# Reshaping a nanobody against a LytTr domain

The target was a LytTr DNA-binding domain-containing protein from Bacillaceae, possibly just one domain of the full protein.

Target sequence: MPVPYEEVMFLEAHNRKTWVQSERGTGTHKFTLSEVEFHLPEEMFLRCHRSYIINVNYIVEIQPDSHSTFLLVMKDGTKIPVSQTYASQFRRILSF

Starting nanobody: EVQLVESGGGLVQTGDSLRLSCAASGSSYNFPGAAWFRQAPGKQRELVARVVSEHLTYYADFAKVRFTISRDTAKQTVYLQMSSLRPEDTAVYYCAVLKKLQNYWGQGTQVTVSS

Predicted starting complex, target first:
């Protein structure tokens, strides 16, 4: 991945590929989200869903969902779900 | 390791303003979650304000009108501007940053607001 970590907004598992969304555009990664997670800086990236890892610095809004879950609005306008499994940890760590 | 040093606390009167500063060192990243917490005697530590990202800031209900959190990332410094202070704001104020999903705390600075 030639894109600096600071420019990566989020990663998505979709269509059996790991997609990397960054300031420079969309790329793919050869490893699964679970594998990539081991290599990402822990202070910068958080797993929020089985299909998503997000960069906290690119969150521009946190919206309630229809349940005890919520959506993260990213700088590019993408809305990323925080699943119930991760929601309480996210709320506690980010103090919202 | 990151080290945080708070300053700017002191004894003030009801209605006064005060600006707290928190200097961070030893970290190569600006982390989301730069925050101020406070702890009054006999109470649990509570959030005052947090900069979640450069685009998103959260304030506790008691702080959202009277307090402003800000940061100068070039200086790795976080500020808390407090205005219209009341005796119930008396507490030790701690700054914190998130790194590796942990809060890193400073030693705290005392703010005492007299009648």
């Amino acid at each position: 991945m030639p894109v600096p970590y600071e420019e990566v907004m989020f990663l998505e598992a979709h269509n059996r590929k790991t997609w990397v969304q960054s300031e420079r555009g969309t790329g793919t990664h050869k490893f699964t989200l679970s594998e990539v997670e081991f290599h990402l800086p822990e202070e910068m990236f958080l797993r929020c869903h089985r299909s998503y890892i997000i960069n906290v610095n690119y969150i521009v809004e946190i919206q309630p969902d229809s349940h005890s879950t919520f959506l993260l609005v990213m700088k590019d306008g993408t809305k990323i779900p925080v699943s119930q499994t991760y929601a309480s940890q996210f709320r506690r760590i980010l103090s919202f | 390791e990151v080290q945080l040093v708070e300053s700017g606390g002191g004894l003030v009167q009801t209605g006064d303003s005060l600006r707290l500063s928190c200097a961070a060192s030893g970290s190569s990243y600006n982390f989301p979650g730069a925050a101020w917490f406070r702890q009054a005697p006999g109470k649990q530590r509570e959030l005052v304000a947090r900069v979640v990202s450069e685009h998103l800031t959260y304030y506790a209900d008691f702080a959202k009108v009277r307090f402003t959190i800000s940061r100068d990332t070039a200086k790795q410094t976080v500020y808390l501007q407090m205005s219209s202070l009341r005796p119930e704001d008396t507490a030790v104020y701690y700054c914190a940053v998130l790194k590796k999903l942990q809060n890193y705390w400073g030693q705290g600075t005392q703010v005492t607001v007299s009648s």

The target site spanned helical residues (Y5, E6, F38, Y86, Q89, F90, R92 to L94), strand residues (L46 to C48, V60 to I62) and loops (P41 to M44, V56 to I59, K75, S95, F96). Numbering runs sequentially along each chain and follows no antibody scheme.

All structures and outcomes here are computational predictions, untested by experiment. Each round made substitutions in the parent, meaning the best nanobody so far, and compared the variant with it.

## Round 1: R50K, K100E and L101A

R50K changed a basic side chain in CDR2, while K100E reversed a charge and L101A trimmed a leucine in CDR3. The starting nanobody could not be placed reliably on the target, so the old residues had no known partners.

The variant scored below the parent and was dropped. Its placement was also uncertain, and no single substitution could be blamed.

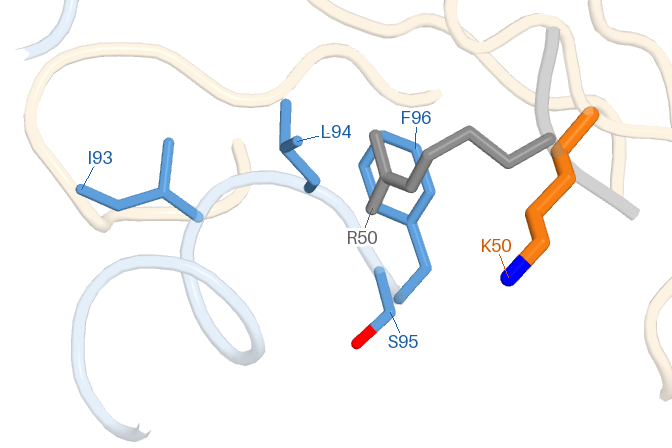
R50K near target I93, L94, S95 and F96, with the old side chain in gray, the new one in orange and target residues in blue. Throughout, dashed lines are the polar contacts of just the one model drawn; a bond that most other predictions lack is treated as absent in the text.

## Round 2: R50L

Binder R50, still without defined contacts, became a leucine, giving up its charge and side-chain hydrogen-bond donors.

This too scored below the parent. Neither design had a dependable pose, so contacts offered no explanation.

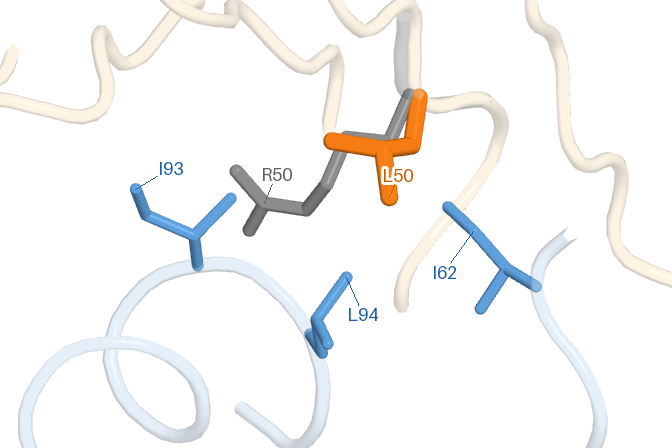
R50L near target I62, I93 and L94, with the old binder laid onto the new pose.

## Round 3: P32M

In CDR1, a rigid proline with no established partner gave way to a flexible methionine.

The variant scored about level with the parent, which was retained. How it might sit on the target remained unresolved.

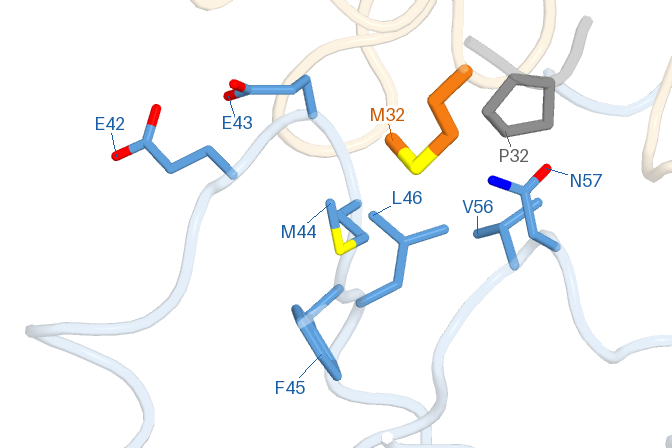
P32M near target E42 to L46, V56 and N57.

## Round 4: Y58I

Binder Y58 in CDR2, whose contacts were likewise unknown, was replaced by a smaller, branched isoleucine.

Y58I scored above the parent and was carried forward. A credible pose emerged, with binder I58 against target F96. A compact hydrocarbon side chain probably fitted beside that aromatic ring more easily than tyrosine did.

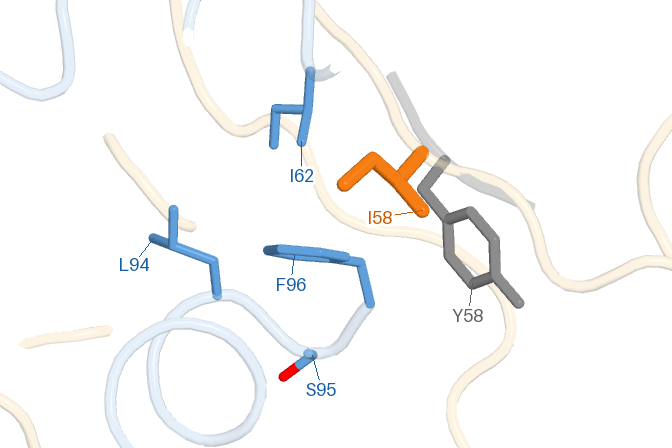
Y58I near target I62, L94, S95 and F96.

## Round 5: N103K

This substitution added a positive charge in CDR3, where binder N103 made no consistent contact with the target.

It scored below the parent, and the pose became unreliable. No direct contact of the asparagine accounted for that loss.

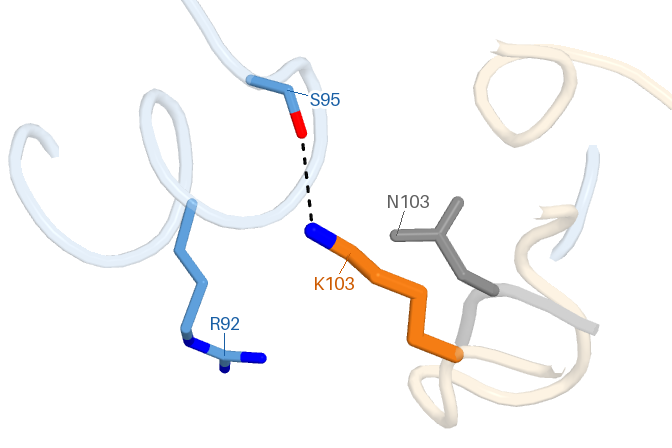
N103K near target R92 and S95.

## Round 6: S53Y

Binder S53 in CDR2 lay against target N57 and hydrogen-bonded to the backbone of target I59. The substitution put a bulky tyrosine there.

The result scored far below the parent and had no trustworthy placement. Serine can bring a hydroxyl close to a backbone while occupying little space, and tyrosine was probably too large for that role.

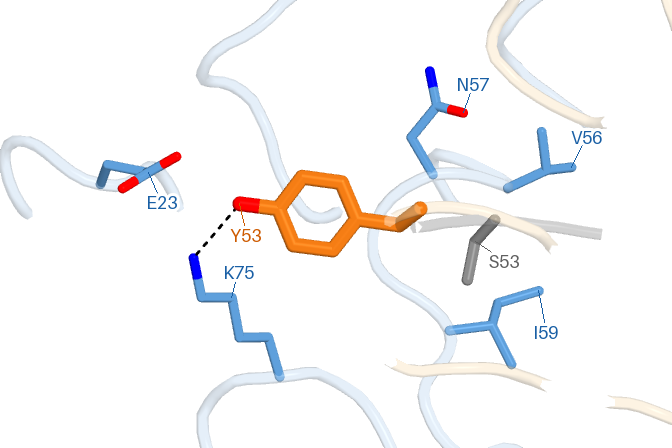
S53Y near target E23, V56, N57, I59 and K75.

## Round 7: H55W

Binder H55, also in CDR2, touched target V60 and was enlarged to tryptophan.

Scoring above the parent, this variant took its place. W55 kept the V60 contact and also reached target Y58 and K75. Its broad indole ring likely covered more nonpolar surface, to which the hydrocarbon stem of a lysine can contribute.

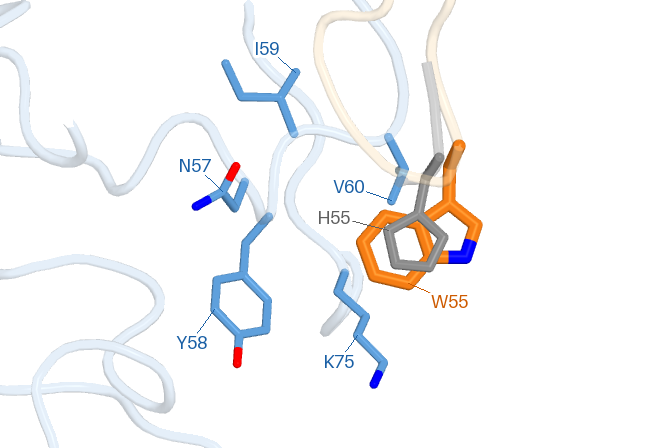
H55W near target N57, Y58, I59, V60 and K75.

## Round 8: L98G

Binder L98 in CDR3 rested on target I93. Changing it to glycine removed the side chain.

The variant scored below the parent. G98 only grazed I93, although binder F31 gained contact with target E43, binder L101 met target Q89, and binder K100 formed a salt bridge with target E42. These additions apparently could not offset the lost hydrophobic packing or a looser backbone.

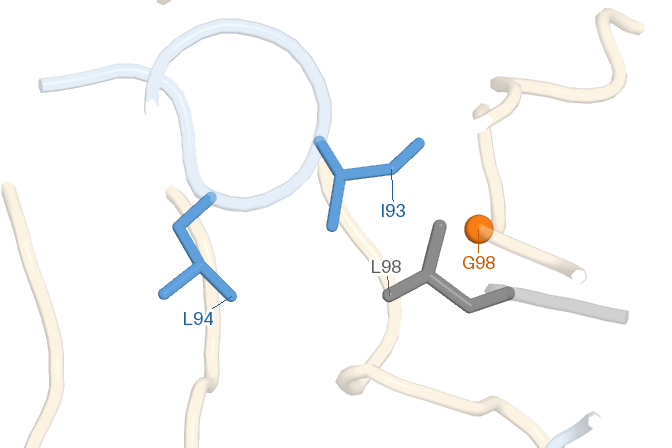
L98G near target I93 and L94.

## Round 9: R50S

In the parent's pose, binder R50 lay along target L94 and hydrogen-bonded to its backbone and to target S95. It was shortened to serine.

R50S scored far below the parent, with no convincing pose. Serine is polar, but it presumably lacked the reach to replace arginine's hydrogen bonds and packing.

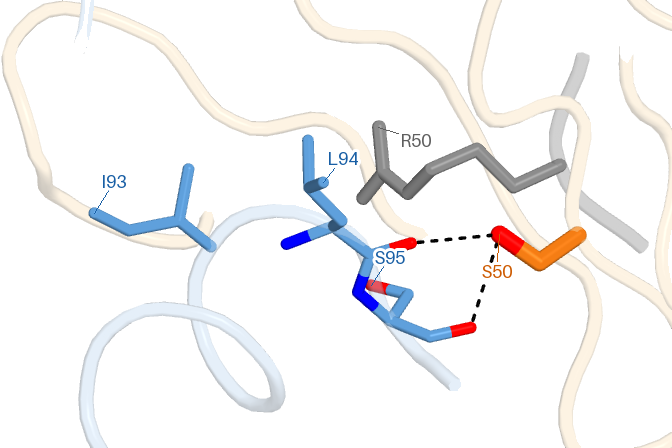
R50S near target I93, L94 and S95.

## Round 10: P32L, R50W and K99R

Binder P32 and K99 each brushed target E43, while R50 engaged target L94 and S95. They became leucine, arginine and tryptophan, respectively.

Together the substitutions scored far below the parent and left the placement uncertain. Losing R50 was a plausible cause given round 9, but the effects could not be separated.

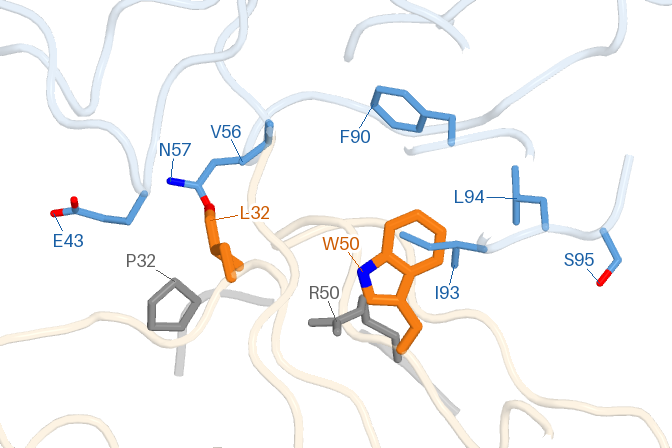
R50W and P32L near target E43, V56, N57, F90 and I93 to S95.

## Round 11: L98Y

Binder L98, in contact with target I93, was exchanged for an aromatic tyrosine.

This scored below the parent. Y98 still met I93, but binder L101 lost its contacts with target L46 and I93. The ring may have displaced nearby parts of CDR3. With glycine also faring worse, the position seemed to favor a side chain of about leucine's size.

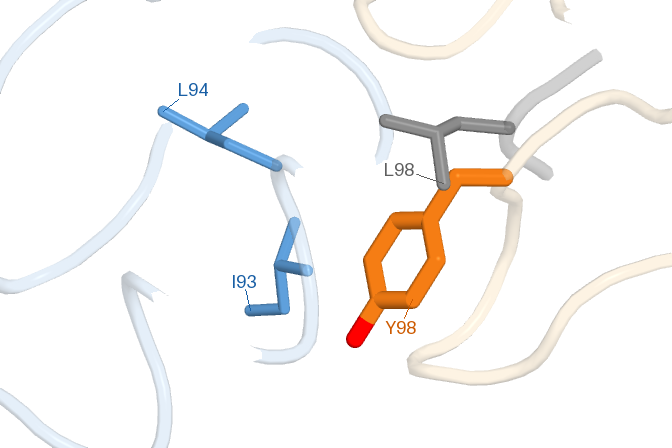
L98Y near target I93 and L94.

## Round 12: L101Y

Binder L101 in CDR3 sat against target L46 and I93. Tyrosine replaced it, introducing a ring and a hydroxyl.

L101Y scored above the parent and was adopted. Y101 contacted target L46, Q89 and F90 and hydrogen-bonded to the backbone of target R47. The gain likely came from filling a largely nonpolar space while satisfying a polar backbone group.

CDR2 adjusted as well. Binder R50 moved its backbone hydrogen bond from target L94 to I93, binder V52 met target I59, and binder I58 reached target S95.

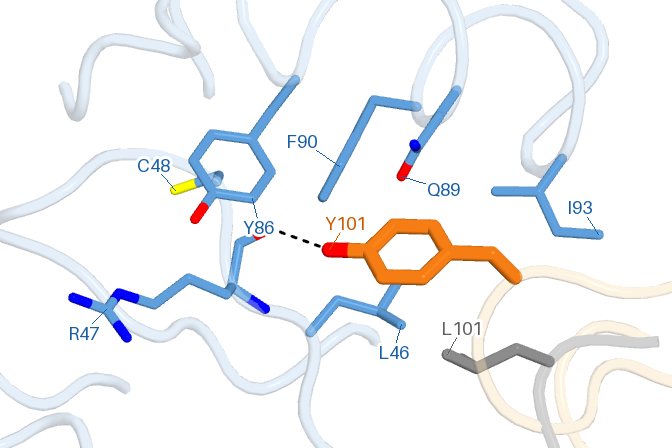
L101Y near target L46, R47, C48, Y86, Q89, F90 and I93.

## Round 13: P32L

Binder P32, now resting against target E43, was changed to leucine on its own.

The variant scored below the parent. Yet L32 touched target E43, M44, V56 and N57, and binder Y101 gained target I93, while binder I58 lost target S95. The broader contacts did not explain the decline; proline may have helped hold CDR1 in shape.

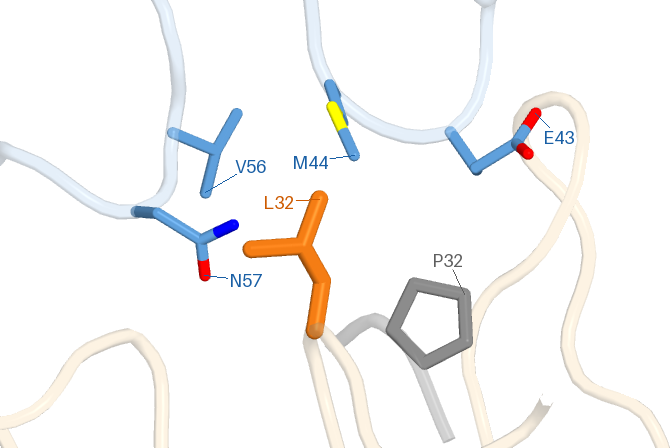
P32L near target E43, M44, V56 and N57.

## Round 14: L56N, I58T and L98V

Binder L56 in CDR2 touched target I62, binder I58 touched target S95 and F96, and binder L98 touched target I93. The substitutions made the first two polar and shortened the third.

The combination scored far below the parent and could not be placed with confidence. Weakening several hydrophobic contacts at once probably cost too much, though individual contributions were unknown.

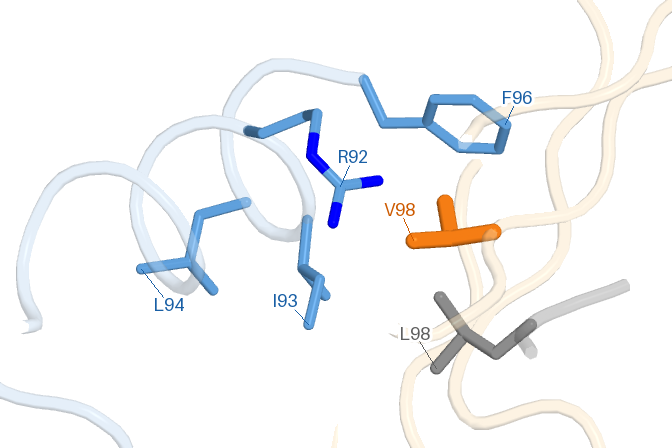
L98V near target R92, I93, L94 and F96.

## Round 15: S53N, W55E and L98F

Binder S53, beside target N57 and bonded to the I59 backbone, became asparagine. Binder W55, covering target Y58, V60 and K75, became glutamate. Binder L98, on target I93, became phenylalanine.

This set scored far below the parent, without a reliable pose. Glutamate could in principle pair with K75, but it lacks tryptophan's broad surface. The added bulk at binder positions 53 and 98 may also have contributed.

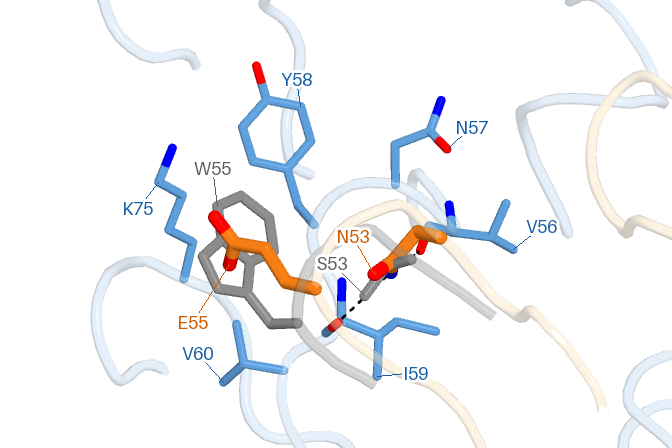
S53N and W55E near target V56 to V60 and K75.

## Round 16: N30G, G33A and L56V

In CDR1, binder N30 and G33 had no lasting target contacts and became glycine and alanine. In CDR2, binder L56, which touched target I62, was shortened to valine.

The variant scored far above the parent, and all three substitutions were kept. G30 still had no steady partner, A33 lightly touched target V56 and L94, and binder V56 settled against target I59 and V60. Binder Y29 gained target E6 and P41, and binder P32 gained target M44, while binder V52 lost target I59.

Moving a glycine may have reshaped CDR1 while valine reseated CDR2, but no substitution could be credited alone.

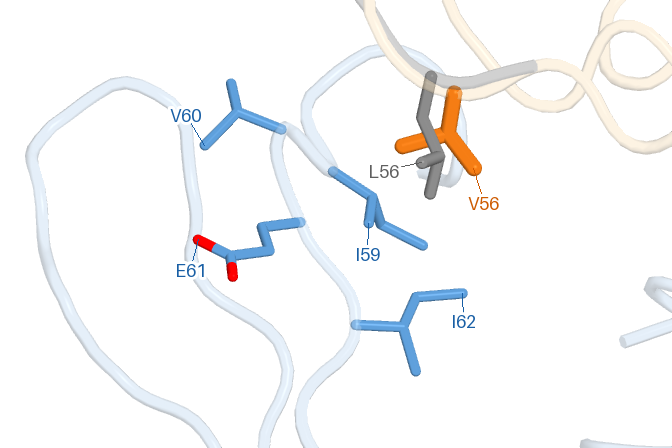
L56V near target I59, V60, E61 and I62.

## Round 17: R50Y

Binder R50 lay against target L94 and S95, hydrogen-bonding to S95 and the backbone of target I93. Tyrosine was put in its place.

It scored far below the parent, and confidence in the pose was lost. Every variant lacking R50 had fared worse, suggesting that arginine's combination of length, flexibility and multiple hydrogen-bond donors was hard to replace.

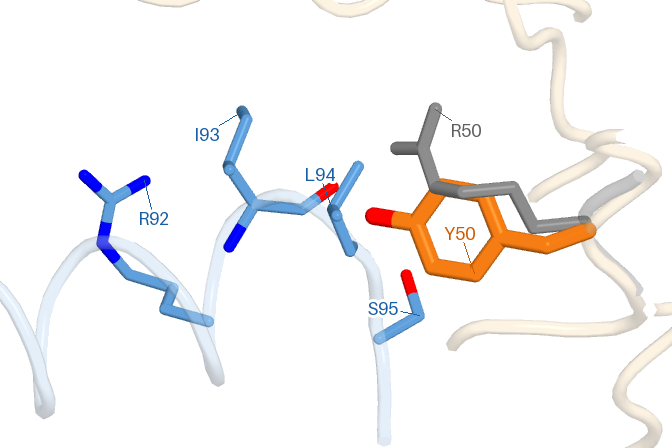
R50Y near target R92 to S95, with the variant laid onto the earlier design's pose.

## Round 18: I58D

Binder I58, nestled against target S95 and F96, became a negatively charged aspartate.

I58D scored far below the parent. D58 held no stable contact, and the nanobody shifted. Binder A33 and A35 now met target F96 and binder P32 moved from target M44 to I93, while binder L47 lost its contact with target S95 and binder R50 its hydrogen bond to that residue. A carboxylate, costly to strip of water, was probably a poor neighbor for F96.

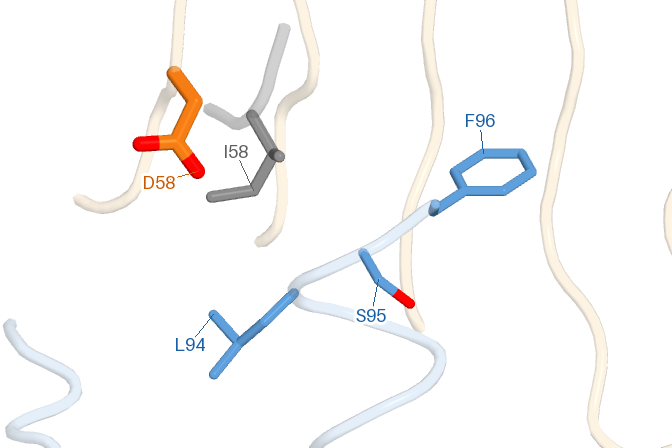
I58D near target L94, S95 and F96.

## The resulting nanobody

The best design came from round 16 and carried N30G, G33A, H55W, L56V, Y58I and L101Y. It scored far above the starting nanobody and had a confidently predicted interface.

Final sequence: EVQLVESGGGLVQTGDSLRLSCAASGSSYGFPAAAWFRQAPGKQRELVARVVSEWVTIYADFAKVRFTISRDTAKQTVYLQMSSLRPEDTAVYYCAVLKKYQNYWGQGTQVTVSS

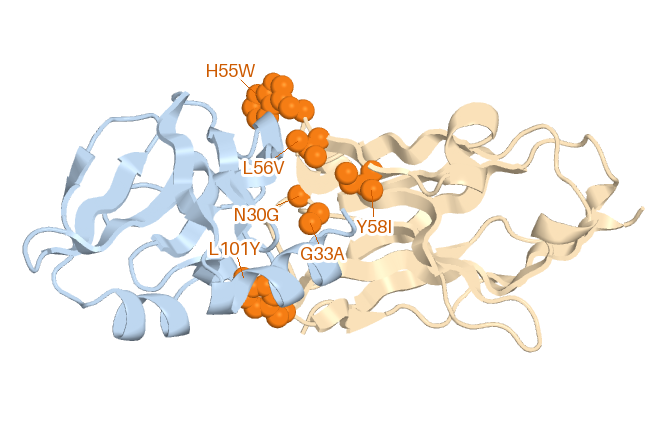
The final complex, with the target in pale blue, the binder in pale orange and side chains that differ from the start as orange spheres.

## What the predictions favor for this target

At target I93 to F96, the predictions favored arginine at binder position 50 for hydrogen bonding, flanked by aliphatic side chains: isoleucine at 58 against target F96 and leucine at 98 against target I93 and L94.

Along target N57 to V60, they favored a small serine at binder 53 to reach the backbone and a broad tryptophan at 55, with valine at 56 as part of a combined change. Tyrosine at binder 101 suited the space lined by target L46, Y86, Q89, F90 and I93, where it also hydrogen-bonded to the R47 backbone.

In the final model, CDR1 and CDR3 shared the target's P41 to M44 loop. Binder S27 hydrogen-bonded to target E43, binder Y29 and P32 covered target E43 and M44, and binder K99 and K100 lay against target E42. Glycine at binder 30 and alanine at 33 accompanied this arrangement but were never tested separately.

The predictions argued against replacing binder R50, putting a bulky ring at 53 or an acid at 58, using glycine or tyrosine at 98, and introducing leucine at 32 or lysine at 103. Extra contacts alone did not ensure a better design, so side chains should be chosen for how well they fit and what they let their neighbors keep.